# Designing a minibinder for a Verrucomicrobiae metallopeptidase

The target is a metallopeptidase family protein from Verrucomicrobiae.

Target sequence: MFMNFETLSAWADEELKSLVKVLPEDIRNAAGKVAVSLEEKPGQGLHDEELEGDELGLFEGPSAMDEAGTAEIPRIRLFLASLWEWVGEDEQDYRDEVGTTFLHELGHYLGWDEDDIAERGLE

Starting binder: MNFSIEKLEELVEEFEEAKKELLKEAYEISGIDGEFEEIVEEAEEIIKKADKEFFFLVFEYYRERRRR

This is the structural model for those sequences.
């Protein structure tokens, strides 16, 4: 089922606004330094050729620990059509998966590695 | 873990208040004896670790709704 990208974007924006309200203040402030890019699917950038094509999100750029050493802006990319297809085309499941995917990528920005995520069963 | 979003909003408010109280007590102790930025630094490290655990609580909230 094809869904209008503007609708998926509006739902994602709403969900992320609600999500940041339940984050600790220090973490919410850190998240404000990360650019969020709402995209339809992976495969639009040059380095996207290395992606599998089924990614739901991606963190790019320096972590919070590295920002003094680079001019790059940290960025979280969310692939909204991929998210919509992944959840089976249900609005609430999509919103929940947007939240899950965003938090996963934000964890990478915060320097919390795959071991931290795996230890909590959140892979 | 079965939280409503409203309960999670209450928890983060309580969590922020607890952090404020910890820092307030650390500053009061440091001022009473002429010691110590070290006590405040230790409180800040506790807060940093607690922030990390609260982050993963929110992550678990979202994952539980997806039933993984």

Every structure and outcome here comes from computed predictions of the interface, not from measurement.

## Around target residues P24, W112 and D96

What happens when the binder changes E to R at position 16, I to K at 47, D to T at 51 and F to A at 56?

Predicted affinity decreases sharply, so the starting design remains the baseline. The variant cannot be placed reliably. Binder F56 had covered target W112, D116, I117, R120 and L122. Alanine probably leaves that patch exposed, though the other mutations may contribute.

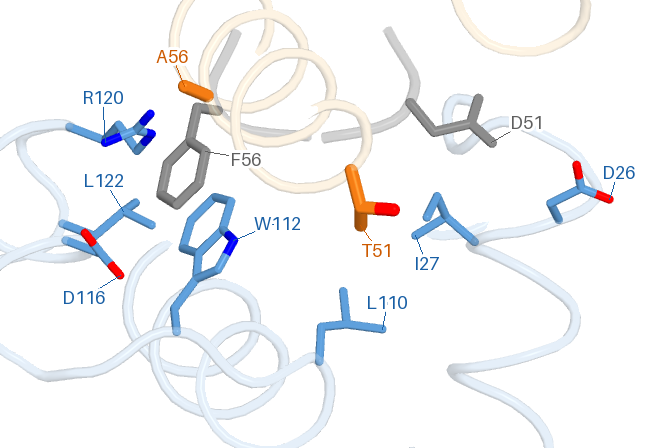
F to A at position 56 and D to T at 51 (old gray, new orange), near target I27, W112 and L122 (blue). Throughout, dashed lines are the polar contacts of just the one model drawn; the text follows the consensus of the predictions, so the two can differ.

What about I to Y at position 5, F to L at 15, Y to W at 62 and R to I at 63?

The predicted effect is positive, and all four mutations enter the baseline. Binder Y5 still touches target V22 and adds a hydrogen bond to the S18 backbone, while binder L15 keeps contact with target P24. Binder W62 retains the hydrogen bond to target E15 and packing against L19, a mixed setting that suits tryptophan. Position 63 gives up a backbone hydrogen bond to target G121. No mutation can be credited alone.

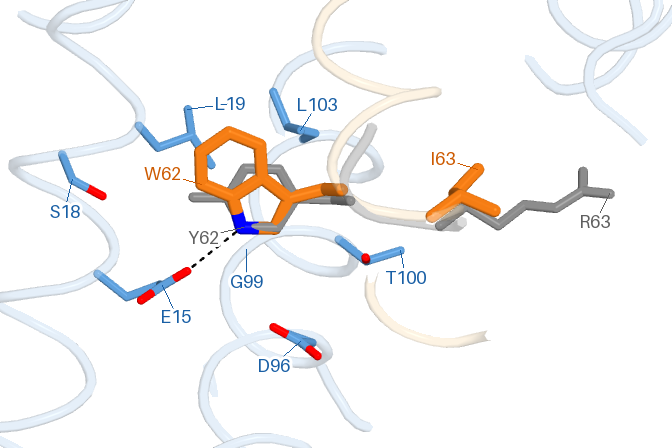
Y to W at position 62 and R to I at 63, near target E15, L19 and T100.

How does the baseline respond to Y to G at position 5, D to P at 51 and K to L at 52?

Predicted affinity decreases greatly, with no dependable complex. Glycine removes the ring beside target S18, and leucine cannot keep the salt bridge to target D116. Glycine and proline may also disturb the helices.

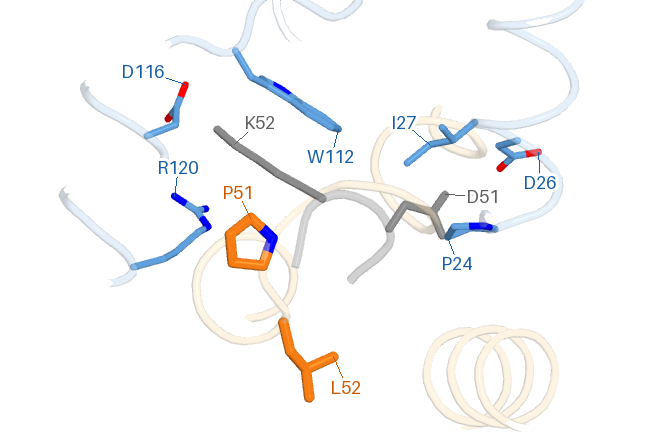
K to L at position 52 and D to P at 51, overlaid near target I27 and D116.

What follows from E to R at position 16, E to K at 53 and F to W at 55?

The predicted effect is strongly negative, and placement becomes uncertain. Binder F55 had nestled among target I27, L103, L106, G107, L110 and W112, where tryptophan may be too bulky. Binder K53 replaces the acidic partner of target R120 with a potentially repelling charge.

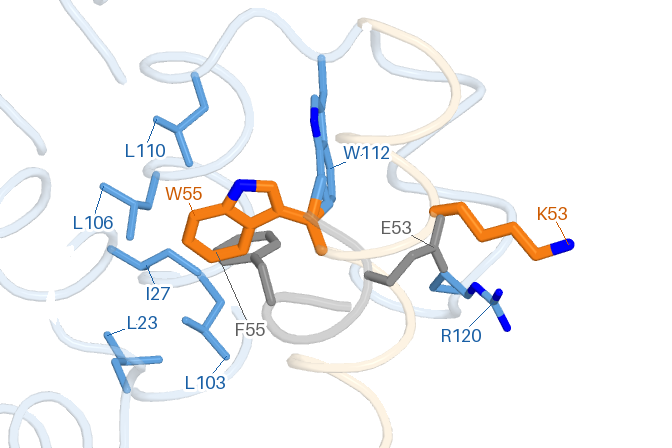
F to W at position 55 and E to K at 53, near target L106, W112 and R120.

And E to D at position 16, F to N at 56 and R to Y at 68?

This trial brings a large decrease in predicted affinity and no credible pose. Polar asparagine probably cannot replace a ring against target W112 and I117, and tyrosine forfeits the salt bridge to target D96.

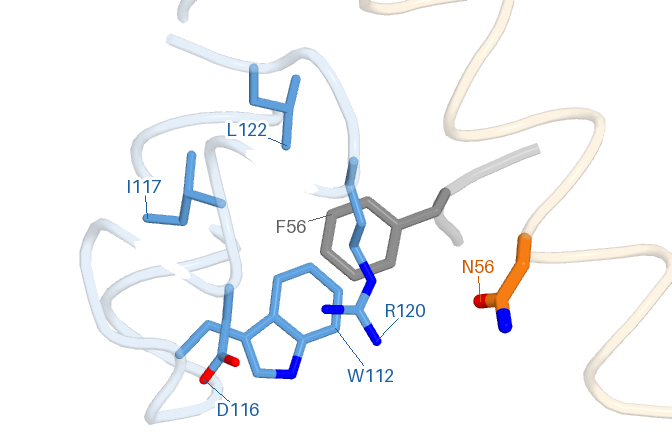
F to N at position 56, near target W112, I117 and L122.

## Around target residues H104 and V22

What do M to S at position 1, E to D at 53 and F to M at 59 do?

Predicted affinity increases, and all three mutations are carried forward. Position 1 makes no lasting contact either way, and binder D53 preserves the salt bridge to target R120. Binder M59 stays against target L103 and H104 but trades I117 for L122. Its flexibility may improve the fit, although the contacts do not clearly explain the gain.

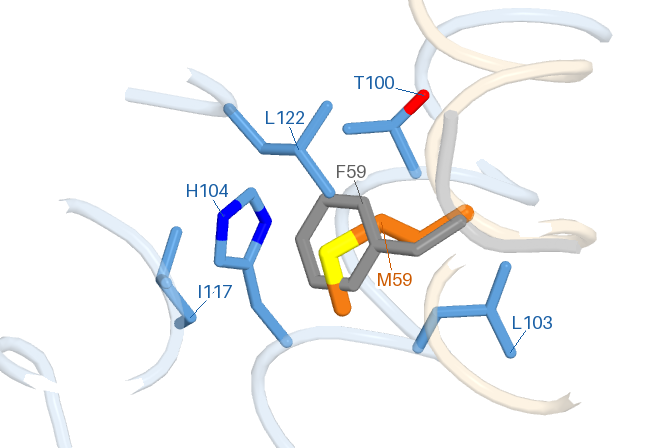
F to M at position 59, near target L103, H104 and L122.

How do V to A at position 12, F to A at 54 and R to M at 65 fare?

Their predicted effect is strongly negative. Binder A12 keeps target V22 but loses P24, which binder A54 still touches with a much smaller side chain. Position 65 loses its salt bridges to target E15 and D96. Both thinner packing and lost charge pairing are plausible causes.

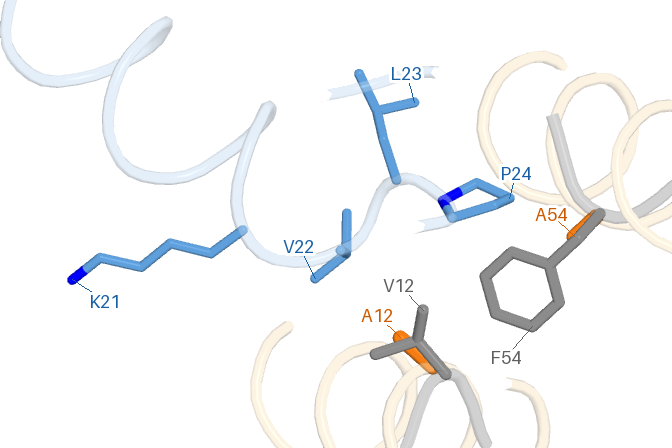
V to A at position 12 and F to A at 54, near target V22 and P24.

What comes of E to D at position 35, M to Y at 59, I to K at 63 and R to Q at 67?

Predicted affinity decreases. Binder Y59 touches target I117 instead of L122, as phenylalanine did before methionine replaced it. Binder I63 had rested against target T100 and L122, whereas lysine only grazes T100, so reduced coverage of L122 may matter. Positions 35 and 67 remain off the interface.

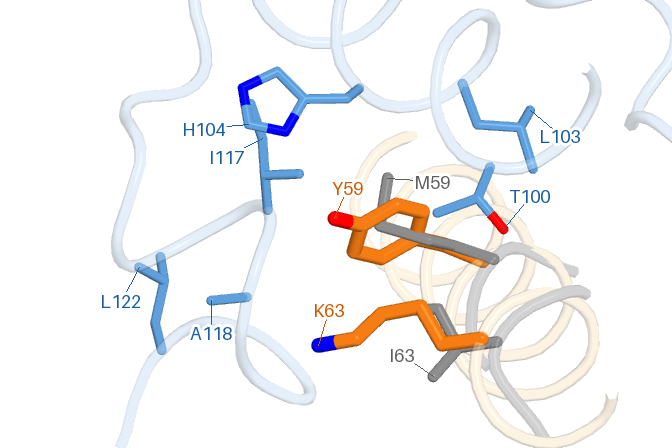
M to Y at position 59 and I to K at 63, near target T100, I117 and L122.

What about V to M at position 12, D to V at 51, K to M at 52 and R to N at 66?

Predicted affinity decreases steeply, and the binder finds no convincing position. Binder K52 and R66 had paired with target D116 and E97, respectively. Neutral replacements probably loosen both ends of this stretch of helix.

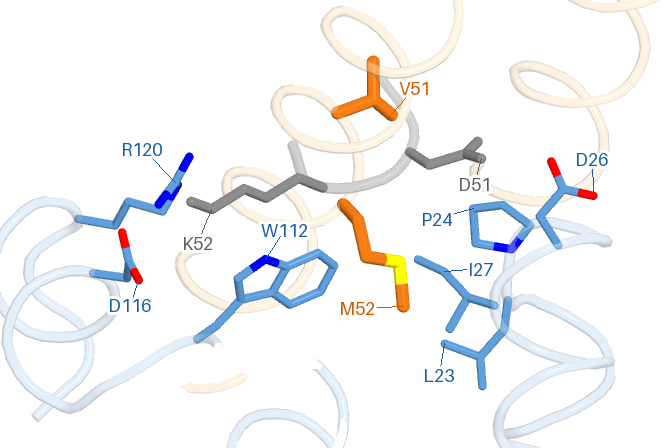
K to M at position 52 and D to V at 51, overlaid near target I27, W112 and D116.

What happens with L to Y at position 8, E to H at 16, F to V at 55 and V to M at 58?

The predicted effect is large and negative, leaving the complex unresolved. Valine may underfill the target pocket around L106, while the larger binder residues at 8 and 58 may crowd target V22.

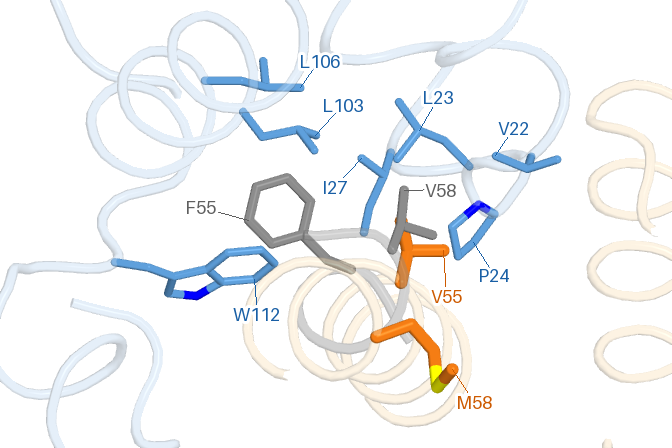
F to V at position 55 and V to M at 58, overlaid near target V22 and L106.

## Polar edges and the patches beside them

How do L to F at position 15, E to D at 16, K to Q at 52 and R to F at 68 compare with the baseline?

Predicted affinity decreases sharply. Binder F15 and D16 maintain contacts with target P24 and E25. However, position 52 loses its salt bridge to target D116, and position 68 loses those to D93 and D96. These losses seem the likelier cause, despite a new bridge from binder K20 to target E25.

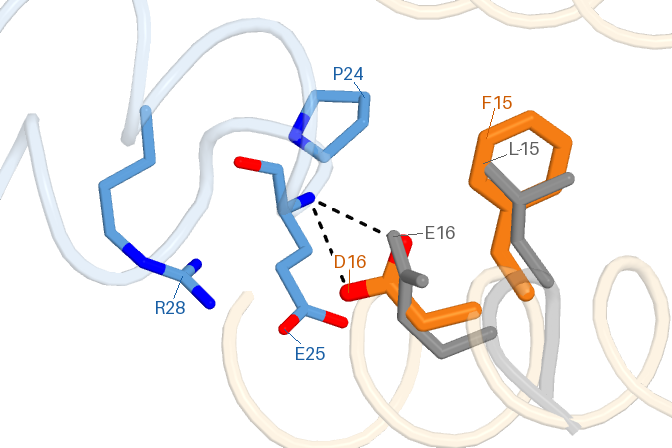
E to D at position 16 and L to F at 15, near target P24 and E25.

What follows from D to N at position 51, E to K at 60, R to Y at 66 and R to F at 67?

The predicted effect is strongly negative, with no trustworthy pose. Tyrosine cannot reproduce the salt bridge from binder R66 to target E97, and position 60 reverses charge beside target L122. Either could contribute.

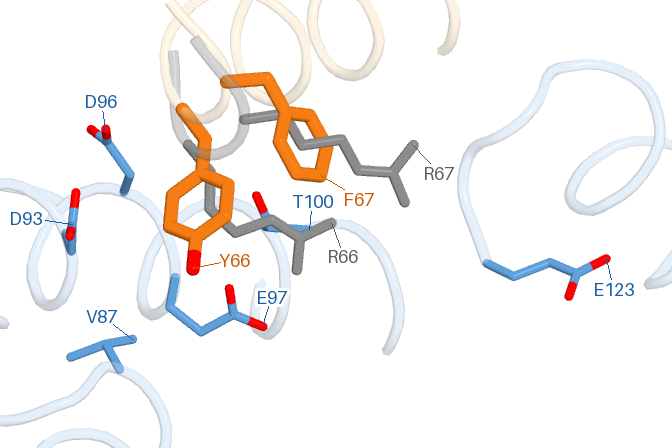
R to Y at position 66 and R to F at 67, near target D96 and E97.

And V to W at position 12, D to I at 51, F to Y at 56 and W to Q at 62?

Predicted affinity decreases greatly, and the arrangement is uncertain. Binder Q62 lacks the ring that lay against target L19, binder W12 may crowd target V22, and the hydroxyl of binder Y56 may suit its partly hydrophobic surroundings poorly.

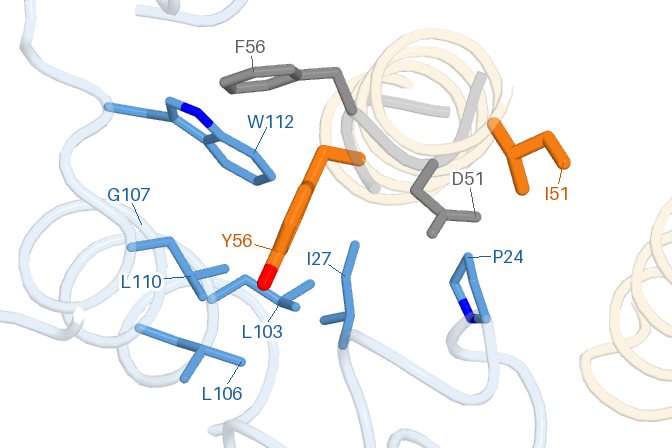
F to Y at position 56 and D to I at 51, overlaid near target I27 and W112.

What do D to Q at position 53, F to I at 54, V to F at 58 and E to Y at 60 do?

They have a large negative predicted effect and yield no reliable complex. Glutamine removes the charge paired with target R120, and a ring at binder position 58 may not fit where valine met target V22 and L23.

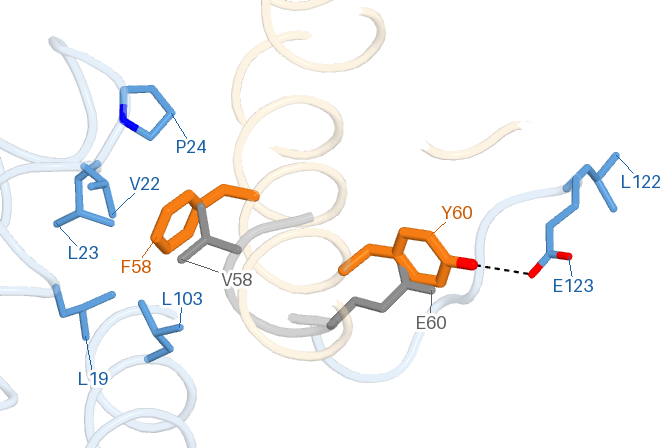
V to F at position 58 and E to Y at 60, near target V22, L23 and L122.

How about E to Y at position 9, E to L at 60 and R to K at 66?

Predicted affinity decreases steeply, without a settled pose. Binder E9 had only brushed target V22, binder E60 had touched target L122, and lysine keeps the charge that paired with target E97. These contacts do not readily explain so large a loss.

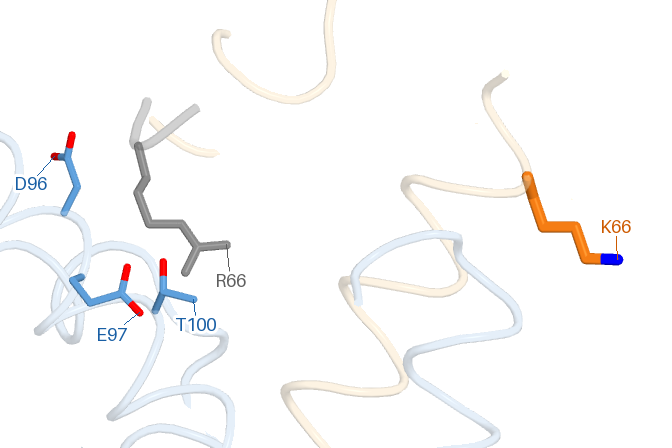
R to K at position 66, overlaid near target D96 and E97.

What comes of L to A at position 11, D to S at 51 and R to K at 67?

The predicted effect is negative, even though binder S51 replaces a like-charge encounter with target D26 by a hydrogen bond. Positions 11 and 67 make no lasting contact. The cost may be indirect, since binder F55 loses target L110 and binder W62 loses target E15.

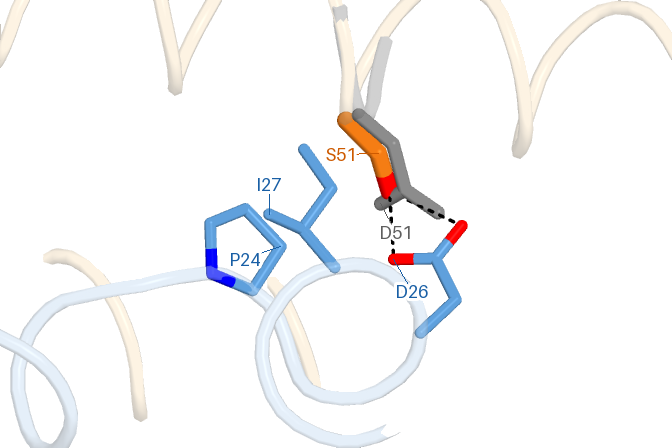
D to S at position 51, near target P24, D26 and I27.

What happens with K to Y at position 52, F to L at 56, R to K at 65 and R to E at 66?

Predicted affinity decreases sharply, and no dependable placement emerges. Binder Y52 cannot form the salt bridge to target D116, and leucine offers less surface to target W112. Binder E66 probably repels target D96 and E97.

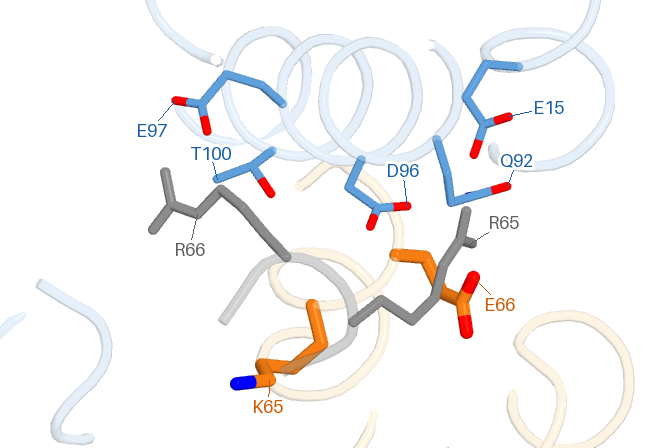
R to K at position 65 and R to E at 66, overlaid near target E15, D96 and E97.

## The whole interface

The best design by prediction comes from the sixth trial and differs from the start at binder S1, Y5, L15, D53, M59, W62 and I63.

Final binder: SNFSYEKLEELVEELEEAKKELLKEAYEISGIDGEFEEIVEEAEEIIKKADKDFFFLVMEYWIERRRR

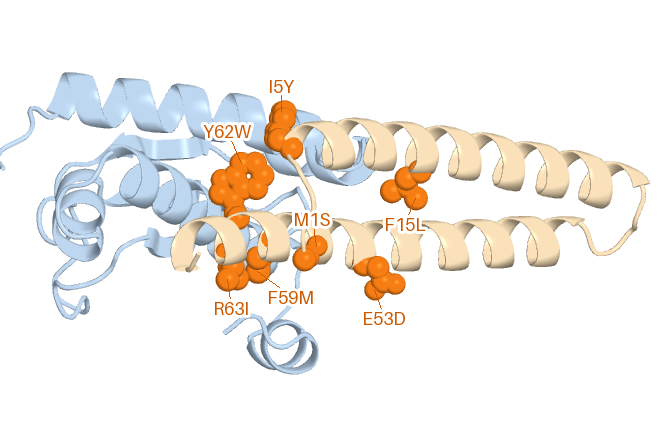
The final complex, with the target pale blue, the binder pale orange and mutated side chains as orange spheres.

Because mutations came in groups, each preference is an inference. The predictions favor a hydrophobic center: binder F55 in the pocket around target L106, F56 against target W112, and flexible M59 beside target H104. They also favor hydrogen-bonding aromatics at binder positions 5 and 62, with binder V12, F54 and V58 covering target V22 to P24.

Around that center, they favor complementary charges: binder K52 for target D116, an acid at 53 for target R120, and arginines at 65, 66 and 68 for target E15, D93, D96 and E97. They disfavor replacing the central phenylalanines, shrinking or enlarging the side chains beside target V22, and neutralizing or reversing these charges.